# Side chains at the interface of a phosphohistidine phosphatase minibinder

Our target is a phosphohistidine phosphatase from Bacteroidota.

Target sequence: MKLLTLIRHAKSEQDTDDSDFDRVLTEKGVEDAYKMGEHIAKHLPKPDLIISSPAERAAHTAEIIAEQIGYDEDEIEFVDEIYLCSTTEFLEVLMEQNVKTKHIFLVAHNPGLTNLANLLTNSNIDNMPTCSVAHLELDFHKWDDIEPETGRVLEFFTLRTI

Starting minibinder: DDDDDDDDDDDEEYYLRNRAKRGNKSIQRIQENPDDPRRSIKILFFVLFDFPQLIRAARENGDPDILRDAEAYKEKAKELLRELEERVRESSQ

Modelled complex:
């Protein structure tokens, strides 16, 4: 059994002169990330590894969550390929993970995150809102064995539900 | 205030525009690593799983270049999948 916790970055500034990669969290987004991080710390097992998109909004969300759960932010693995990626890039990254890594947090973007959750669990999640968390259980022993429809959603946290 | 911006915070148009570039990287990696066709088949299955959703999103955005590129990439992935499946089938006989 493996655990995969999908986390969409918190609310970000819109319509700025910054590139999409550099868009920062709003003040409310920062507050929301702290709130969700506290909820994660209380209700989910700790990850063995946090993987995050390097986009500023995702990186900052990951760092806040790491702080809240006592995870060393210097150990966060930033992966260029998952910036605004599809399920394919997520698969390639996950398949390379060590068999000893049992629980991964994956901080990234839509529509790829929502699509990945539905692909792995055969769910019908319409949308993962910003700062939401889909905590998945996957029925395999090695990350290289990851396959569609082999998992289930254990928890789905949104700012509305916590 | 319960999420008063229902528009997606992630740029779906940017995602769609970059899909072909990222897909070509996956195809290139598969072609450069011929030693593990079973792994490559799994990756291509995910590539092809994405396409109905990608095509739908591209059509809704009304950008014919994105739609054309998505369909071209889909056909490349299908061709490569057929070639790899045949190779695996032959090597297991």
């Amino acid at each position: 059994m493996k655990l995969l916790t999908l986390i969409r970055h918190a609310k970000s500034e819109q319509d700025t002169d910054d590139s999409d990669f550099d868009r920062v969290l709003t003040e409310k987004g920062v507050e929301d990330a702290y709130k969700m991080g506290e909820h994660i710390a209380k209700h989910l097992p700790k990850p063995d590894l946090i993987i995050s998109s390097p986009a500023e909004r995702a990186a900052h969300t990951a760092e806040i969550i790491a702080e809240q759960i006592g995870y060393d932010e210097d150990e966060i693995e930033f992966v260029d390929e998952i910036y605004l990626c599809s399920t394919t890039e997520f698969l390639e990254v996950l398949m390379e993970q060590n068999v000893k890594t049992k629980h991964i947090f994956l901080v990234a973007h839509n529509p790829g995150l929502t699509n990945l959750a539905n692909l792995l669990t055969n769910s019908n999640i319409d949308n993962m809102p910003t700062c939401s968390v889909a905590h998945l259980e996957l029925d395999f022993h090695k990350w290289d064995d990851i396959e569609p429809e082999t998992g289930r959603v254990l928890e789905f946290f949104t700012l509305r539900t916590i | 205030d319960d999420d008063d911006d229902d528009d997606d915070d992630d740029d779906e148009e940017y995602y769609l525009r970059n899909r072909a570039k990222r897909g070509n990287k996956s195809i290139q990696r598969i072609q450069e690593n011929p030693d593990d066709p079973r792994r490559s088949i799994k990756i291509l299955f995910f590539v092809l799983f994405d396409f109905p959703q990608l095509i739908r999103a591209a059509r809704e955005n009304g950008d014919p270049d994105i739609l054309r590129d998505a369909e071209a990439y889909k056909e490349k992935a299908k061709e490569l999948l057929r070639e790899l499946e045949e190779r695996v089938r032959e090597s297991s006989q």

Every structure and outcome here is computed rather than measured, and real binding may differ.

## 1. Lys42→Asp and Gln53→Met

At first pass, Lys42→Asp with Gln53→Met seems to hurt predicted binding. Both sit on the binder's third helix. Lysine lies against target Met95 and hydrogen-bonds to the backbone at Asp144 and Ile146, while the shorter aspartate only grazes Met95. Methionine gives up glutamine's hydrogen bond to target Asn115. Either loss could matter, and we keep the parent sequence.

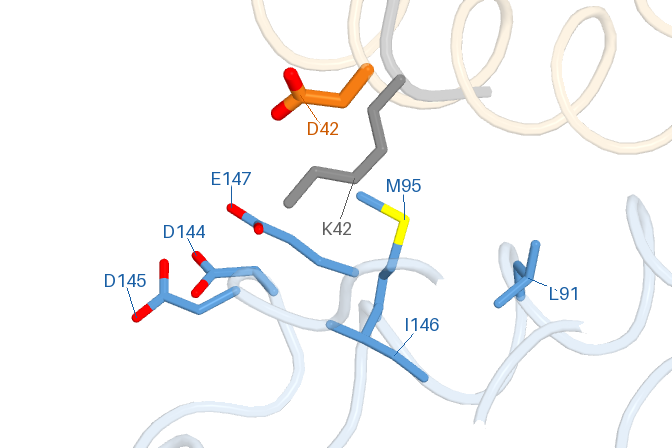
Lys42→Asp near target Met95, Asp144 and Ile146, with the old side chain gray, the new one orange and target residues blue. Each close-up shows one of several predicted models, with close polar atoms joined by dashes; only those that persist from model to model count as bonds in the text.

## 2. Gln53→Phe

With Gln53→Phe included, the binder is expected to outbind the parent sequence. The hydrogen bond to target Asn115 goes, and the ring settles against Pro111. Aromatic rings pack well on proline, which may explain the gain, although contacts also shift elsewhere. This variant becomes the parent sequence.

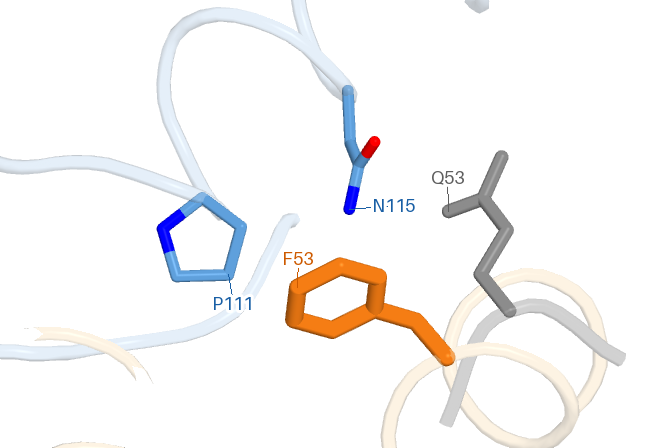
Gln53→Phe beside target Pro111 and Asn115.

## 3. Asp7→Ser and Lys42→Thr

We set Asp7→Ser with Lys42→Thr against the parent sequence, and predicted binding is inferior. In the binder's acidic opening loop, serine trades faint contacts for packing on target Gln14. Threonine still touches target Leu91, but loses lysine's backbone hydrogen bonds and its salt bridge to Glu147. Both short replacements at 42 thus suggest that reach matters, though neither is tested alone. We drop the pair.

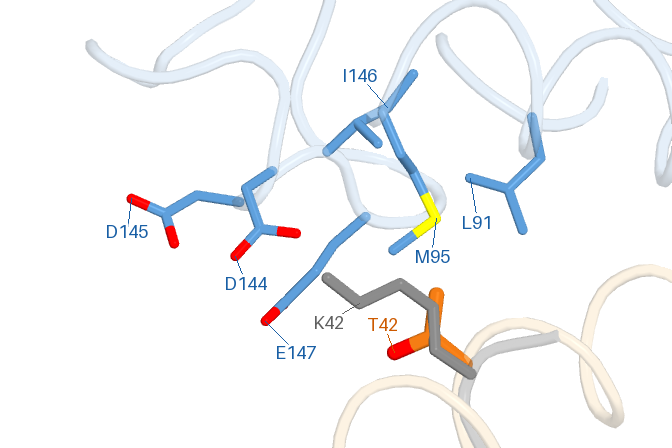
Lys42→Thr near target Leu91, Met95, Ile146 and Glu147.

## 4. Tyr14→Ile and Tyr15→Trp

A quick look at Tyr14→Ile with Tyr15→Trp suggests that they help modelled binding. On the binder's first helix, isoleucine keeps the contact with target Asp20 and adds Tyr83 and Leu84. Tryptophan retains target Ser86 and Pro111, spreads over Leu84 and Cys85, and hydrogen-bonds to the Cys85 backbone. Fuller coverage of this largely nonpolar loop plausibly helps. We carry both forward without knowing their separate shares.

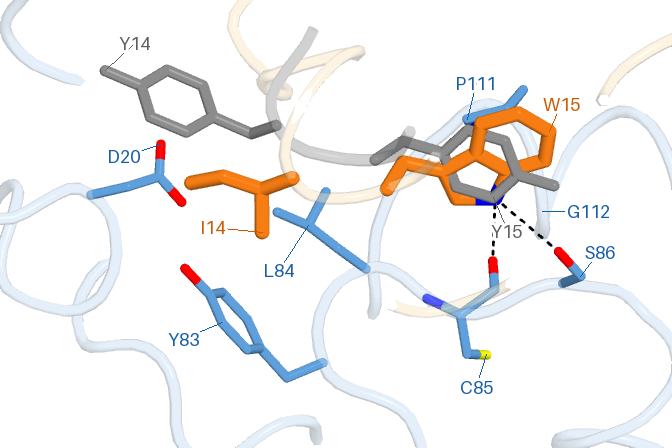
Tyr14→Ile and Tyr15→Trp among target Asp20, Tyr83, Leu84, Cys85, Ser86 and Pro111.

## 5. Asp9→Thr and Phe46→Leu

Given Asp9→Thr and Phe46→Leu, the binder is predicted to fall far below the parent sequence. Asp9, in the opening loop, forms a salt bridge with target Lys11 and hydrogen bonds with Ser12, Gln14 and Arg23; threonine holds no lasting contact. On the third helix, Phe46 spans target Thr87, Thr88, Leu91, Leu119 and Pro148, whereas leucine keeps only Leu91. With both a polar and a hydrophobic anchor weakened, we cannot divide the blame. Neither swap stays.

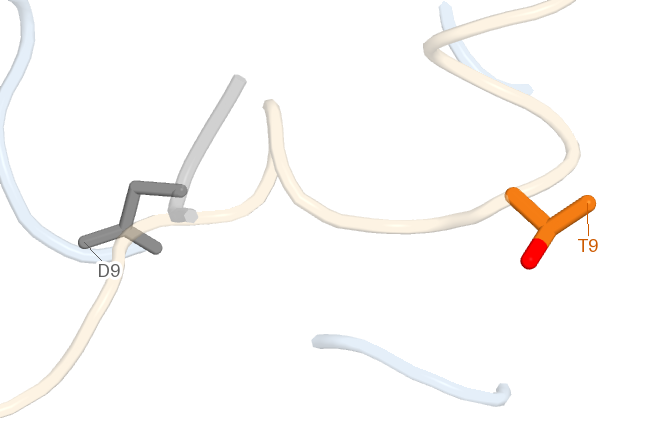
Asp9→Thr, with the old binder overlaid on the new pose and no target residue near enough to draw.

## 6. Asp5→Asn and Arg19→Gln

Compared with the parent sequence, the variant with Asp5→Asn and Arg19→Gln has superior predicted binding. Loop position 5 goes from no steady contact to brushing target Lys11. On the first helix, arginine rests against target Ser86, while glutamine hydrogen-bonds to it and to the Leu84 backbone. An amide, able to donate and accept, seems well matched here, though the swaps are not separated. Both enter the parent sequence.

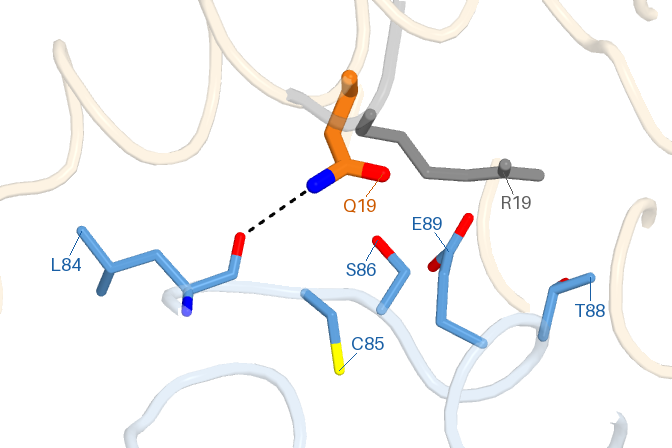
Arg19→Gln beside target Leu84, Cys85 and Ser86.

## 7. Asp9→Val and Ser26→Ile

On first inspection, Asp9→Val with Ser26→Ile appears to hurt predicted binding. Asp9 now has salt bridges to target Lys11, Arg23 and Arg57; valine retains just a backbone hydrogen bond to Arg23. On the second helix, isoleucine exchanges serine's hydrogen bond to target Glu92 for packing on Thr88. Lost polar partnerships are a likely cause, and we discard both swaps.

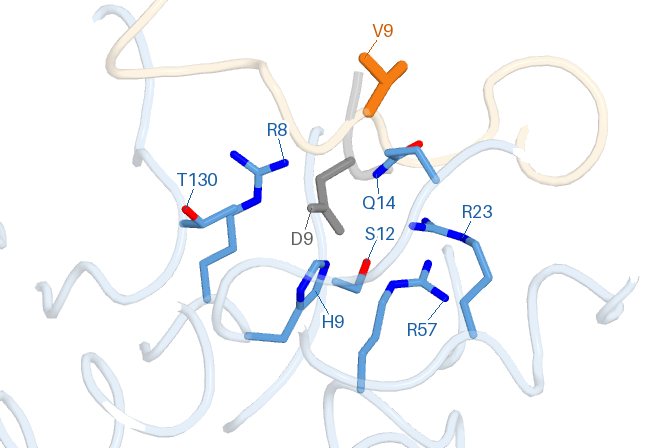
Asp9→Val near target Ser12, Gln14, Arg23 and Arg57.

## 8. Arg39→Gln and Phe49→Pro

As long as it carries Arg39→Gln and Phe49→Pro, the binder is expected to badly underperform the parent sequence. Neutral glutamine loses arginine's salt bridges to target Glu96 and Asp144. Proline keeps target Leu119 but loses Thr87 and Asn115. It also lacks a backbone NH, so it may distort the third helix, where both swaps sit. The parent sequence stands.

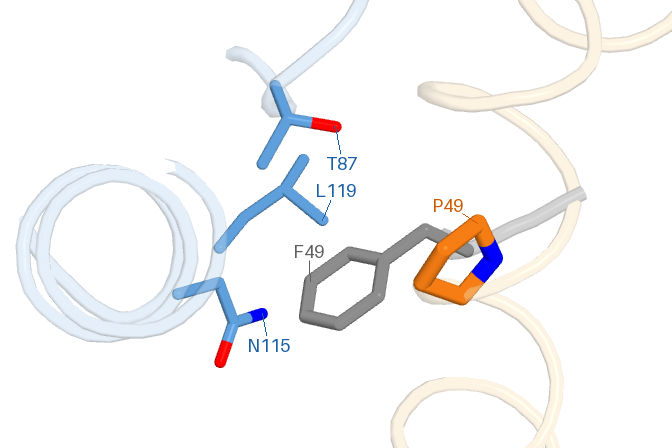
Phe49→Pro near target Thr87, Asn115 and Leu119.

## 9. Asp9→Val

Set against the parent sequence, Asp9→Val alone gives inferior predicted binding. This time valine makes no stable contact with the target. We can now attribute a loss to this position, probably because a nonpolar side chain cannot satisfy the surrounding positive charges and hydrogen-bond donors. Aspartate stays.

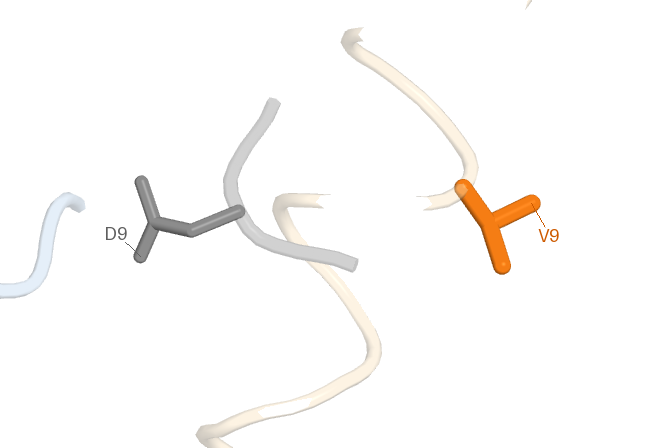
Asp9→Val, with the old binder superimposed on the new pose and no target residue within drawing range.

## 10. Gln19→Met and Phe46→Met

A quick pass on Gln19→Met with Phe46→Met points to a large drop in predicted binding. Met19 touches target Ser86 without glutamine's hydrogen bonds. Met46 packs only on target Leu91, with a backbone hydrogen bond to Thr88. Like leucine earlier, it covers less than the ring, suggesting that hydrophobicity alone is insufficient, although both tests include another swap. We keep neither change.

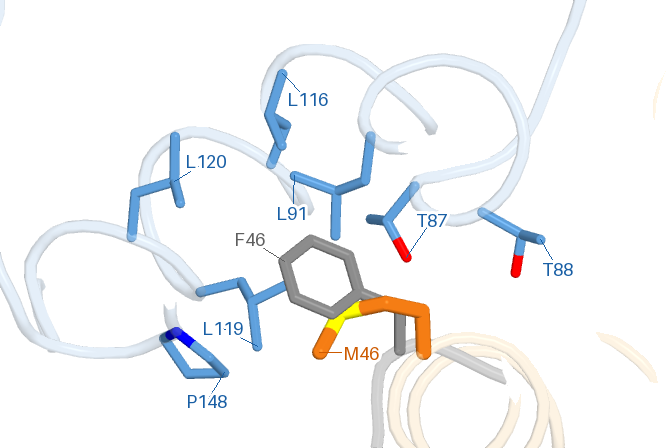
Phe46→Met among target Thr87, Thr88, Leu91, Leu119 and Pro148.

## 11. Phe49→Glu

With Phe49→Glu in place, the binder is predicted to trail the parent sequence by a wide margin. Glutamate still meets target Leu119, but loses Thr87 and Asn115. A charge against leucine, with no salt bridge to compensate, is probably costly. Since this swap comes alone, it shows that the position matters in the model, and we retain phenylalanine.

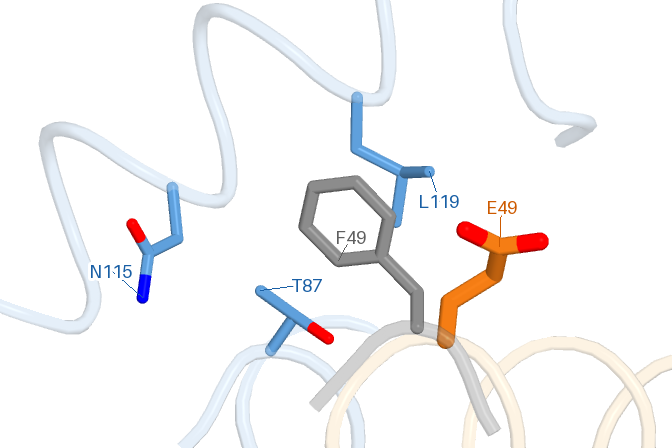
Phe49→Glu beside target Thr87, Asn115 and Leu119.

## 12. Asp2→Glu and Arg29→Glu

We compare Asp2→Glu plus Arg29→Glu with the parent sequence, and predicted binding is about the same. Near the binder's tip, position 2 loses a glancing contact with target Arg160. On the second helix, a salt bridge to target Glu92 becomes a pairing of like charges. We might expect a penalty, and the contacts do not explain its absence. The parent sequence is unchanged.

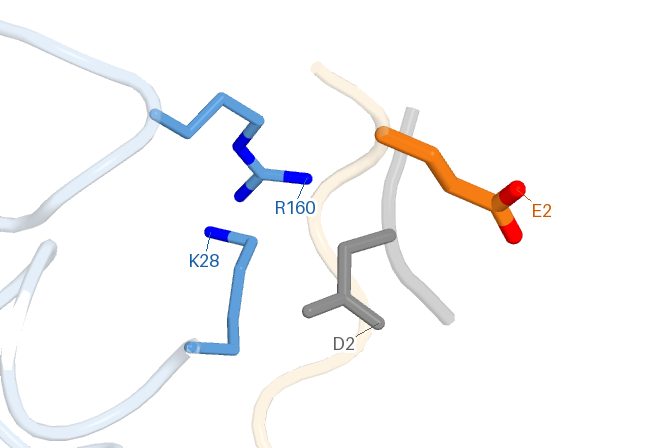
Asp2→Glu near target Lys28 and Arg160.

## 13. Asn5→Arg and Phe53→Leu

At a glance, Asn5→Arg with Phe53→Leu seems to weaken modelled binding. Arginine loses asparagine's light touch on target Lys11. In the parent sequence Phe53 now rests on target Asn115, while leucine lies on Pro111. Reaching that proline is apparently no guarantee of a gain; the ring may matter, or arginine may disturb the acidic loop. We leave both out.

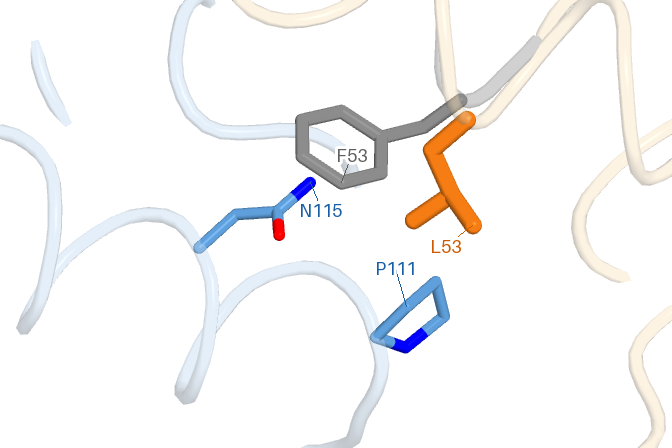
Phe53→Leu beside target Pro111 and Asn115.

## 14. Asp10→Pro and Arg22→Ile

Once Asp10→Pro and Arg22→Ile are included, the binder is expected to underperform the parent sequence. Loop residue Asp10 forms salt bridges with target Arg8 and Arg57 and hydrogen bonds with His9 and His109, much as a phosphate might. Proline instead touches target Gln14 and Arg23, and the loop's contacts rearrange. On the first helix, isoleucine loses arginine's hydrogen bonds to the target backbone at Glu81 and Tyr83. Either could explain the decline, and neither is kept.

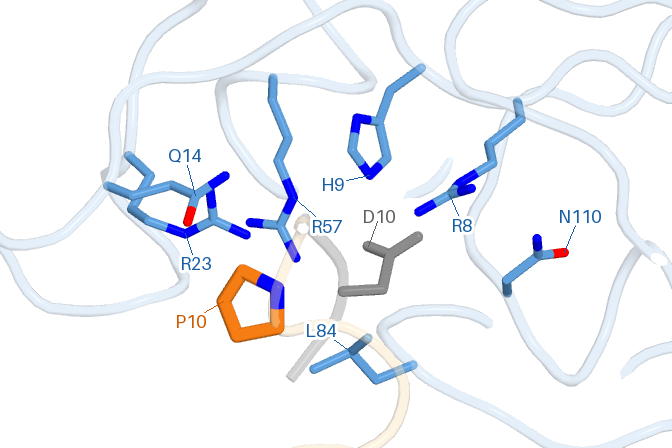
Asp10→Pro near target Arg8, His9, Gln14, Arg23 and Arg57.

## 15. Asp2→Trp and Arg22→Ser

Judged against the parent sequence, Asp2→Trp with Arg22→Ser is inferior in predicted binding. Tryptophan packs on target Arg160, which aspartate only skims. Serine hydrogen-bonds to target Glu89 but, like isoleucine, misses the backbone that arginine reaches. That shared loss hints at a need for length at 22, without isolating it. We set this variant aside.

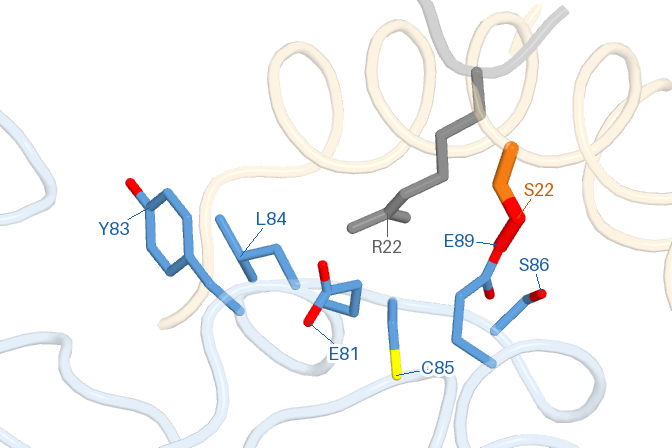
Arg22→Ser near target Glu81, Tyr83, Cys85 and Glu89.

## What this target wants

The best design is variant 6, carrying Asp5→Asn, Tyr14→Ile, Tyr15→Trp, Arg19→Gln and Gln53→Phe. It is predicted to bind far better than the start, with a confidently modelled interface.

Final sequence: DDDDNDDDDDDEEIWLRNQAKRGNKSIQRIQENPDDPRRSIKILFFVLFDFPFLIRAARENGDPDILRDAEAYKEKAKELLRELEERVRESSQ

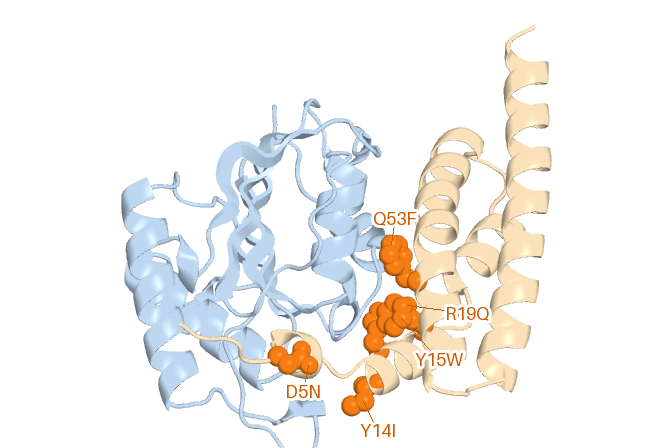
The final complex, with the target pale blue, the binder pale orange and side chains that differ from the start as orange spheres.

The predictions favor aspartates at binder positions 9 and 10, facing the target's basic pocket. On the first helix, they favor Ile14 and Trp15 over target Leu84, with Gln19 and Arg22 hydrogen-bonding to the nearby backbone. On the third, they favor long, positive side chains at 39 and 42 near the target's acidic residues, and phenylalanines at 46, 49 and 53 across the surface around Leu91, Leu119 and Asn115.

The clearest evidence concerns binder positions 9, 49 and 53, each changed alone; the rest comes from paired swaps. Positions 2 and 29 look more tolerant. The predictions argue against neutralizing the aspartate anchors, shortening the long basic side chains, replacing the phenylalanines with aliphatic residues, or putting a negative charge or proline at 49.